The starting design is a 64-residue minibinder that rests its helices against a conserved domain protein from Prevotellaceae.

Target sequence: MNKPYFNYDIAYDVYTKQIKKMAVGSIKRTGIKKIAKPVLLLAVIKGIEDGVFKQNRFEYEQLAEIYEVVFKKYAEIAKQSEYTLPCYPFYHMQTSDFWNLSILTPHSETKTVSPSIAWLKNNIEYAYLDHAFWNMLQQSEYRKRVAEFIVNTKIKTATANSRSLLRMFLGWLLAV

Starting binder sequence: SEERRRIIRMNRELDERNQEAFERAMARAQSEIGPRRPDESGEAYLRRIQAAAERDLERARRAE

Here is the predicted structure of the unmutated complex.
Amino acid sequence: MNKPYFNYDIAYDVYTKQIKKMAVGSIKRTGIKKIAKPVLLLAVIKGIEDGVFKQNRFEYEQLAEIYEVVFKKYAEIAKQSEYTLPCYPFYHMQTSDFWNLSILTPHSETKTVSPSIAWLKNNIEYAYLDHAFWNMLQQSEYRKRVAEFIVNTKIKTATANSRSLLRMFLGWLLAV
Amino acid sequence: SEERRRIIRMNRELDERNQEAFERAMARAQSEIGPRRPDESGEAYLRRIQAAAERDLERARRAE
Repeated sequence: MNKPYFNYDIAYDVYTKQIKKMAVGSIKRTGIKKIAKPVLLLAVIKGIEDGVFKQNRFEYEQLAEIYEVVFKKYAEIAKQSEYTLPCYPFYHMQTSDFWNLSILTPHSETKTVSPSIAWLKNNIEYAYLDHAFWNMLQQSEYRKRVAEFIVNTKIKTATANSRSLLRMFLGWLLAV
Repeated sequence: SEERRRIIRMNRELDERNQEAFERAMARAQSEIGPRRPDESGEAYLRRIQAAAERDLERARRAE
């Protein structure tokens, strides 16, 4: 793979700042930060790495399958039992500017407090990234850098600082 | 199956060509726009570059 004609460092700086600011919840029982949104974004990266996503278009069922694999792998490595259904981050990641939803029907049915899978299928055609973000992620080096950034900034704080665990997870994630 | 493998190869070749075209358009747009303005955020600068690149690509697509 040849060097890109465009230097995506500007895009990297823009989107890693947006990822850092991405709103995440906390688990009420433990106060530990939820990881569903960062895992969904890692699932997008894995889907690109594996050749599943050929266009900037992530249909719920396809992305949910990859998300489940990625979440369960992390949960196995981190010895954690919590699981968040992918419908939550699929809908709510739009609070970050890089995540966009393509609407099947106009307006009044495009907002919900708690999306169900059925609601998403009836109202949302697909999700997509900002175009420059998507095109940056077509470069394998930027996929690696962004995945490392997500793990180190949004998942590391949830897992009590095990560097070896995160390294194992990243190795698996990027090993295609 | 053989048909599925052929489709996968064809789609990869198309994606690589489209990515190269986008990167060239982004590089041209950045060169024409010049450096980021002093009061401009990185997001606004990137958006200006991308908007110009997308216009160039759409223009080229219609000329086919």

On binder helix 1, E20, E23, R24, M26 and Q30 meet the target's N-terminal stretch around Y5 and F6, while Q19 and F22 lie near target N135. On helix 2, E43, Y45 and L46 face the target helix carrying I10 and V14, and Q50 and E54 reach target H131. Every structure and outcome here is computed, and none has been checked by experiment.

## Variant 1: R24Y

Binder R24 lies against target Y5 and hydrogen-bonds to it. With tyrosine there, the variant performs about the same in silico, so the starting design remains the running best. Y24 finds no lasting partner and the binder moves: A27 meets target P4, Y5 and F6, while Q19, E20 and E23 lose contacts. These gains and losses may cancel.

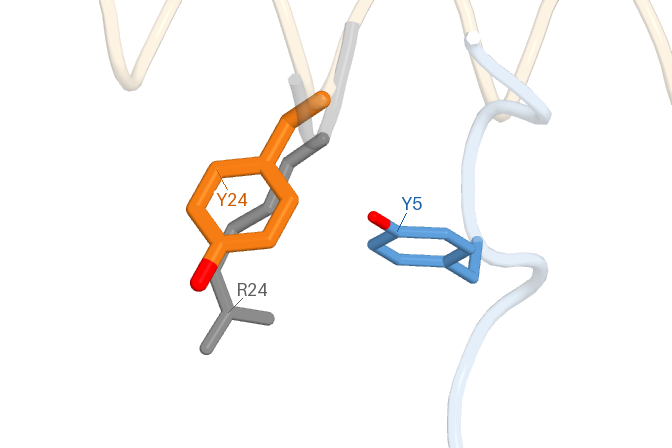
R24Y beside target Y5, with the old side chain gray, the new one orange and target residues blue. The close-ups each come from a single predicted structure, whose polar contacts are dashed; some don't hold up in repeat predictions, and the text doesn't count them.

## Variant 2: M26S

Binder M26, which rests against target F6, becomes serine. The replacement is expected to hurt and is dropped. The variant cannot be placed reliably on the target, perhaps because a small polar side chain leaves the F6 ring uncovered.

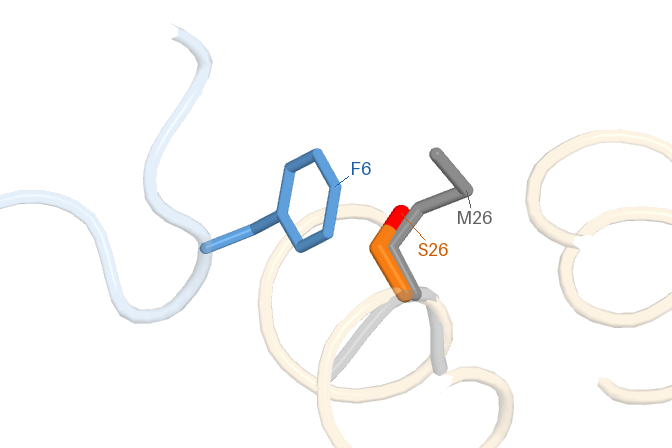
M26S near target F6, with the variant laid onto the earlier design's pose.

## Variant 3: Q50Y

Binder Q50 touches target H131 and A132 and hydrogen-bonds to the A132 backbone. Tyrosine in its place underperforms in silico. No dependable binding arrangement emerges, and a plausible reason is that the rigid ring cannot reproduce the amide's bond to the backbone.

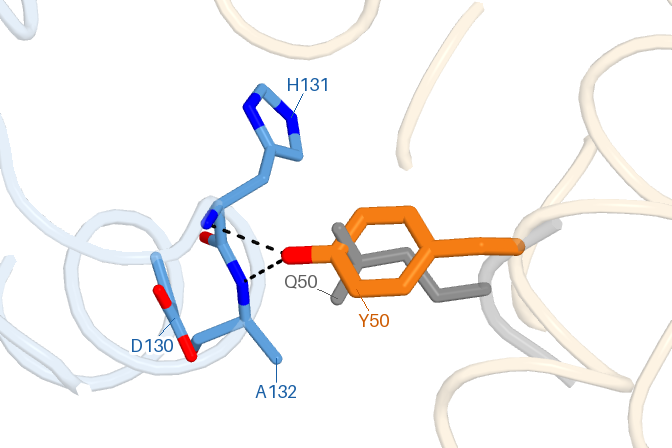
Q50Y with target D130, H131 and A132.

## Variant 4: E23D

Binder E23 contacts target P4, Y5 and Y8, with hydrogen bonds to the Y5 backbone and Q139. Shortening it to aspartate is expected to help, and this variant becomes the running best.

D23 lies against target Y5 and F6 and hydrogen-bonds to both their backbones and to Y8. Binder A27 gains contact with Y5 and I49 with F6, while E20 no longer rests against Y5. The shorter arm probably holds the carboxylate at a better distance from the loop's backbone NH groups.

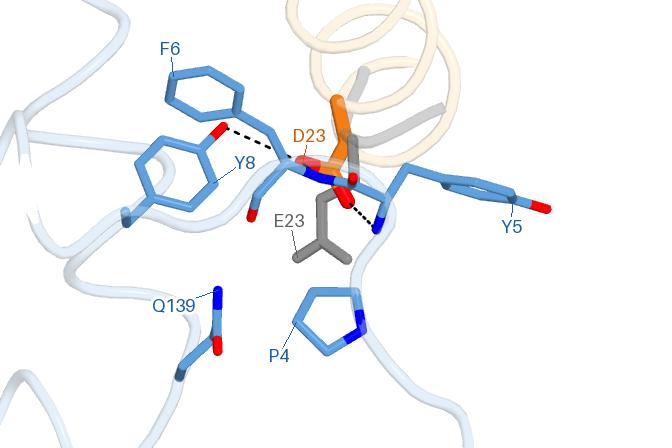
E23D among target P4, Y5, F6, Y8 and Q139.

## Variant 5: F22W

In the running best, binder F22 covers target H131, A132 and N135. Enlarged to tryptophan, it underperforms in silico. W22 keeps H131 and N135 but loses A132, suggesting that the larger ring fits this patch less closely.

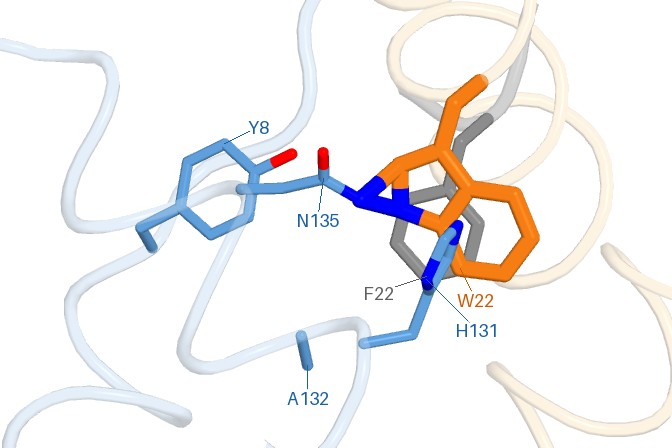
F22W with target Y8, H131, A132 and N135.

## Variant 6: M26Y

Tyrosine replaces binder M26, the neighbor of target F6. Little difference is expected, and methionine stays. The binder adopts a different orientation, with Y26 against target H131. Beside the serine result, this hints that bulk matters here, although tyrosine does not simply take over methionine's job.

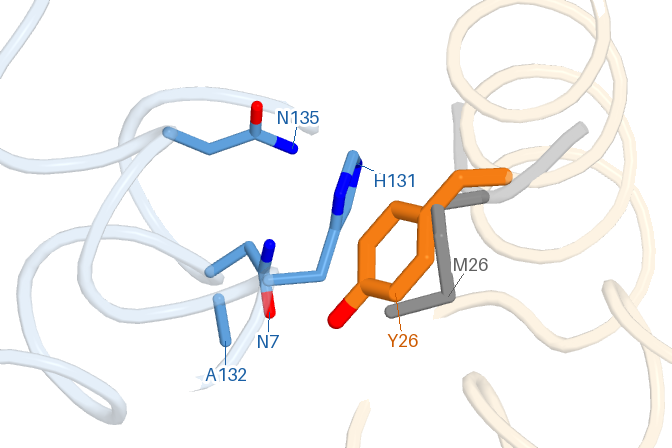
M26Y with target N7, H131, A132 and N135, the old binder laid onto the new pose.

## Variant 7: L46V

Binder L46 sits in a largely hydrophobic pocket formed by target F6, I10, A11, V14 and Y15. Valine is expected to hurt a great deal. The modelled complex becomes too uncertain to read contacts from. Valine is shorter and less favorable in a helix, so it probably fails to fill the pocket.

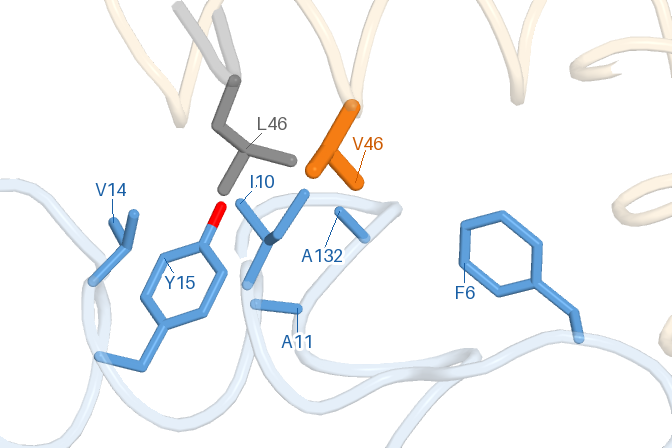
L46V with target F6, I10, A11, V14, Y15 and A132.

## Variant 8: L46F

Phenylalanine now takes the place of binder L46 among target F6, I10, A11, V14 and Y15. In silico it comes out roughly level, and leucine is kept. F46 holds the rest of the pocket and reaches A132, but both it and binder I49 lose F6. The pocket apparently accepts a larger nonpolar group without rewarding it.

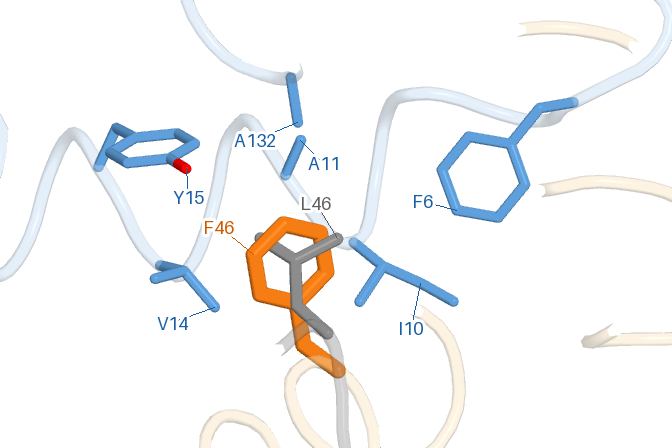
L46F and target F6, I10, A11, V14, Y15 and A132.

## Variant 9: F22S

Serine replaces the binder's F22 ring over target H131, A132 and N135. This variant underperforms the running best in silico. S22 hydrogen-bonds to N135, but that seems poor compensation for the surface the ring covered.

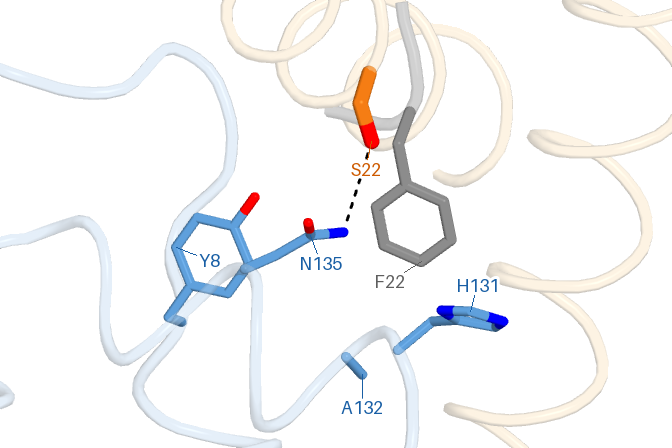
F22S beside target Y8, H131, A132 and N135.

## Variant 10: L46A

Binder L46 is cut back to alanine, removing most of the side chain that meets target F6, I10, A11, V14 and Y15. The variant underperforms badly in silico and has no well-defined position on the target. Since alanine suits helices, an underfilled pocket is the simplest explanation for both this and the valine result.

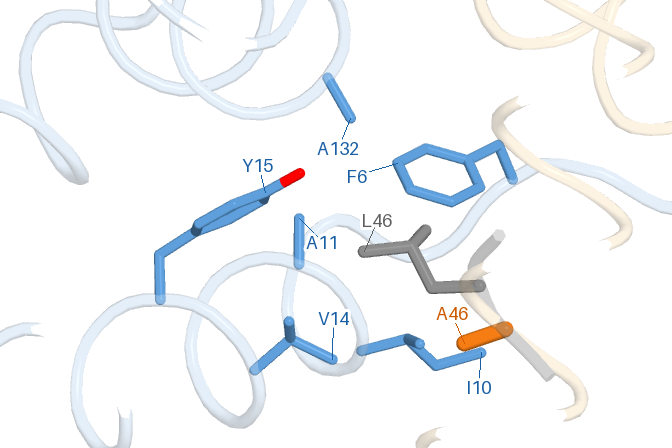
L46A near target F6, I10, A11, V14, Y15 and A132.

## Variant 11: L46Y

Tyrosine is tried at binder L46, in the same pocket around target A11, V14 and Y15. It is expected to hurt severely, and no trustworthy complex is predicted. Phenylalanine was tolerated, so the hydroxyl is the likely cause: it may be too long for the space, or be buried without a hydrogen-bond partner.

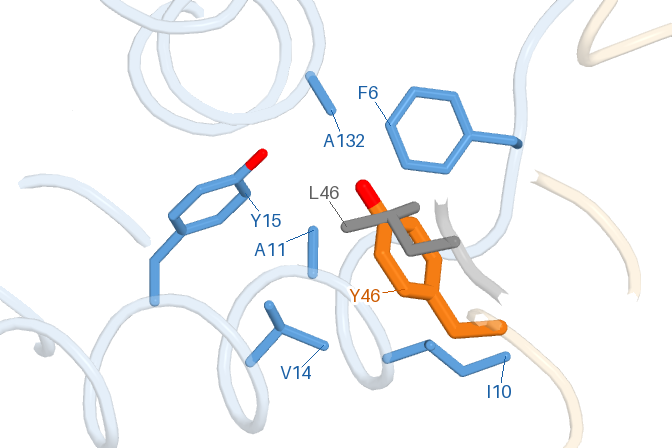
L46Y with target F6, I10, A11, V14, Y15 and A132.

## Variant 12: Q50L

Binder Q50, still hydrogen-bonded to the backbone of target A132, becomes leucine. This replacement is expected to hurt. L50 only grazes A132, and the bonds from binder D23 to the F6 backbone and from E43 to target Q18 disappear. Together with the tyrosine result, this suggests that glutamine's polar tip helps hold the binder in register.

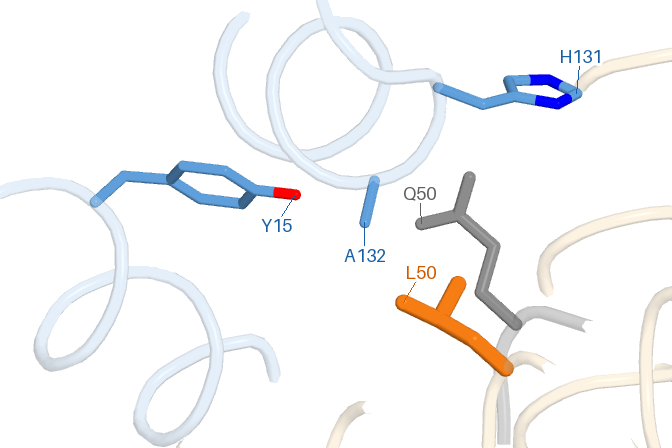
Q50L beside target Y15, H131 and A132.

## Variant 13: E43P

Binder E43 leans on target V14 and hydrogen-bonds to Q18, close to the like charge of target D97. With proline here, the variant underperforms by a wide margin in silico. P43 keeps V14 but cannot bond to Q18. Binder F22 also loses A132, and D23 its bond to the F6 backbone. Proline may compound the lost bond by altering the start of helix 2.

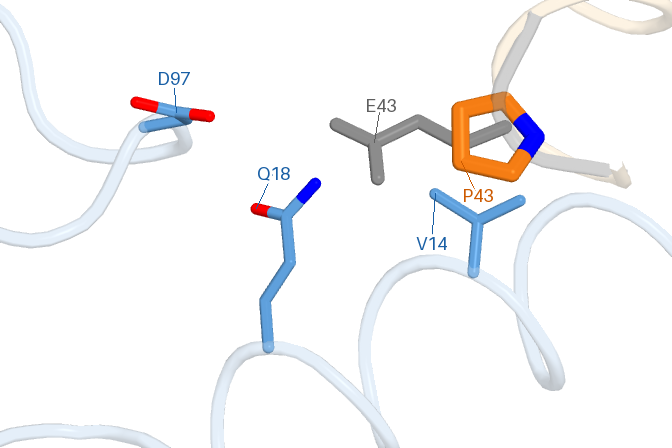
E43P with target V14, Q18 and D97.

## Variant 14: F22E

Glutamate puts a charge where binder F22 meets target H131, A132 and N135. A large penalty is expected from it. E22 touches and hydrogen-bonds to H131 but leaves the other residues, and binder E20 gains a bond to target Y5. The new bonds probably cannot repay the lost ring and the cost of shielding a charge from water.

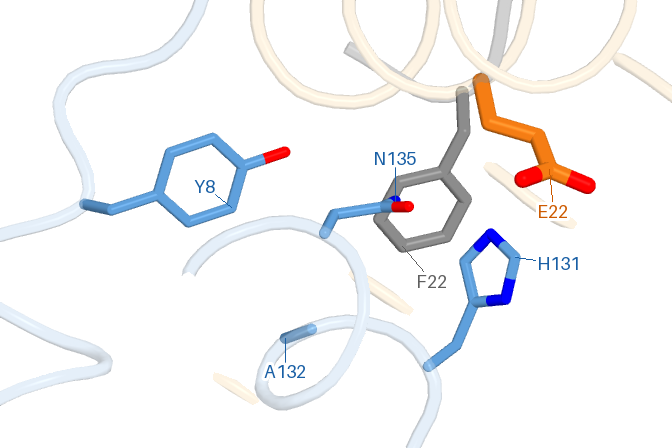
F22E among target Y8, H131, A132 and N135.

## Variant 15: E43Q

Glutamine preserves the size of binder E43, which contacts target V14 and Q18, while removing its charge near D97. The variant underperforms in silico. Q43 hydrogen-bonds to Q18 and D130 but leaves V14, and binder D23 gains contact with Y8. As with proline, the F22 contact with A132 and the D23 bond to the F6 backbone are lost. Glutamate may help seat the whole binder, outweighing any repulsion, though the contacts do not show how.

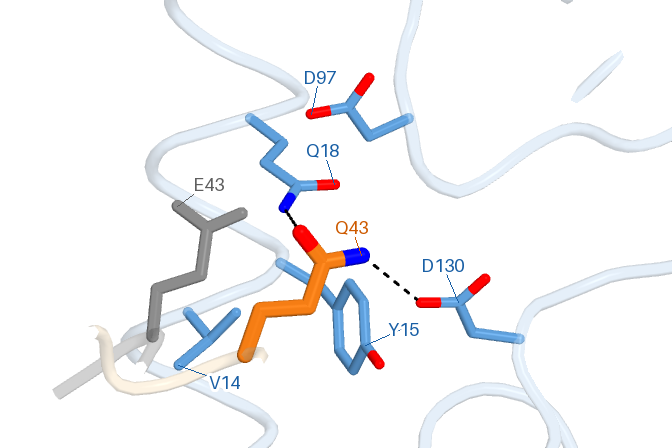
E43Q with target V14, Y15, Q18, D97 and D130.

## Variant 16: D23Y

Binder D23, which hydrogen-bonds to target Y8 and the backbones of Y5 and F6, becomes tyrosine. This is expected to hurt greatly. Y23 keeps the F6 backbone bond and touches F6 and Y8, but the binder is displaced. Its Q19 gains target W134 and A27 gains P4, while R24 stops resting against Y5 and L46 loses A11. The ring seems too bulky for a site suited to a compact acceptor.

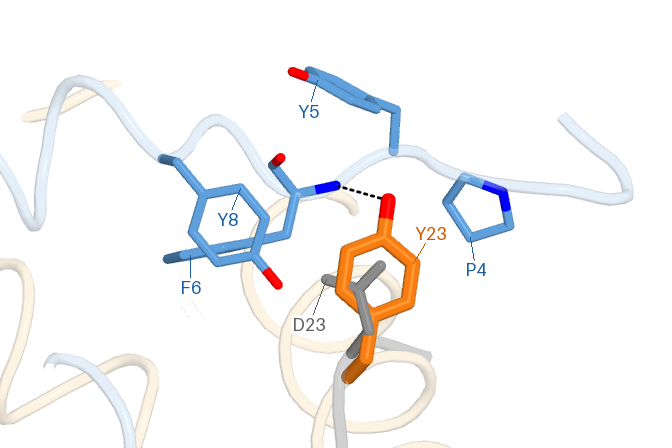
D23Y beside target P4, Y5, F6 and Y8.

## Variant 17: G42M

Binder G42 has no side chain and only brushes target I10 and V14. Given methionine there, the variant outperforms in silico and becomes the running best, with D23 retained.

M42 lies across target I10, D13 and V14, and binder D15 gains a hydrogen bond to target Q55. The flexible nonpolar side chain probably covers exposed hydrophobic surface beside the L46 pocket. Replacing glycine may also steady helix 2.

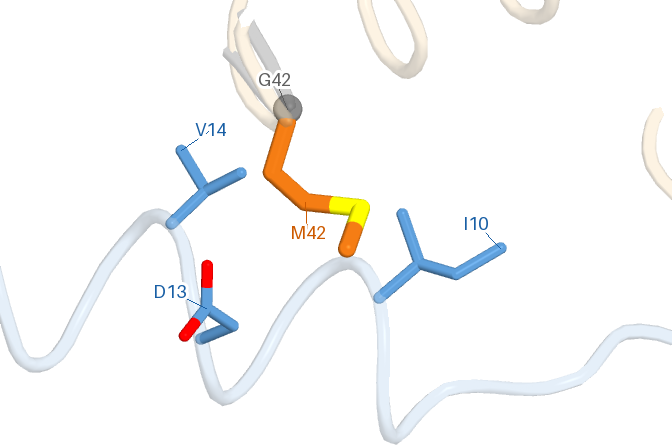
G42M with target I10, D13 and V14.

## Variant 18: D23E

Binder D23 now touches target M1, P4 and Y5 and keeps its bonds to Y8 and the Y5 and F6 backbones. Restoring glutamate, with M42 still present, underperforms in silico, so aspartate stays.

E23 makes only glancing contact with target F6, Y8, N135 and Q139. Binder Q30 gains a bond to the N7 backbone, but Q19 and R24 lose their bonds to N135 and Y5, and F22 loses A132. The comparison supports the inference that the acid's length matters with or without M42.

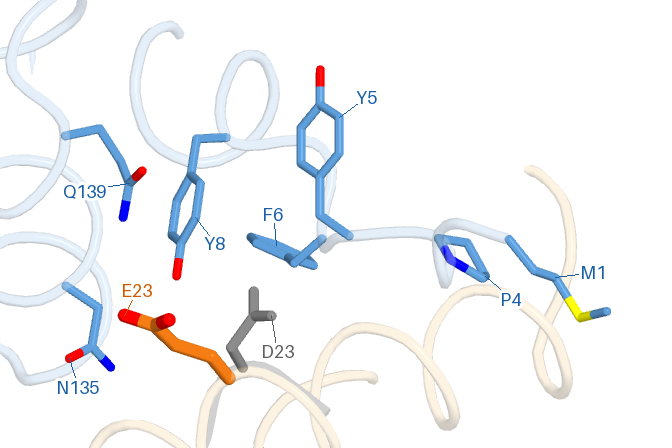
D23E among target M1, P4, Y5, F6, Y8, N135 and Q139.

## The resulting design

The best design overall carries E23D/G42M. It far outperforms the start in silico, and its interface is predicted with confidence.

Final binder sequence: SEERRRIIRMNRELDERNQEAFDRAMARAQSEIGPRRPDESMEAYLRRIQAAAERDLERARRAE

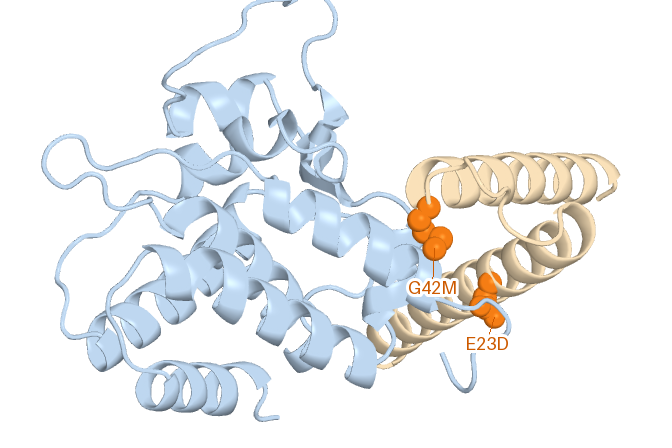
The whole final complex, with the target pale blue, the binder pale orange and the side chains that differ from the start as orange spheres.

## What this target wants from a binder

On helix 2, the predictions favor filling the pocket among target F6, I10, A11, V14, Y15 and A132 with leucine at binder position 46, or about equally with phenylalanine. Methionine at 42 extends that cover over I10 and V14. Polar residues are favored alongside: glutamate at 43 for target Q18, despite nearby D97, and glutamine at 50, which bonded to the A132 backbone in the earlier designs.

On helix 1, they favor a short acid at 23 to engage the Y5 and F6 backbones and Y8, and phenylalanine at 22 over H131, A132 and N135. Position 26, next to target F6, appears to need a sizeable side chain, while 24 tolerates tyrosine in place of arginine.

They argue against small side chains or tyrosine at 46, a longer or bulkier residue at 23, and tryptophan, serine or especially glutamate at 22. Serine at 26, proline or glutamine at 43, and leucine or tyrosine at 50 are also predicted to weaken the interface.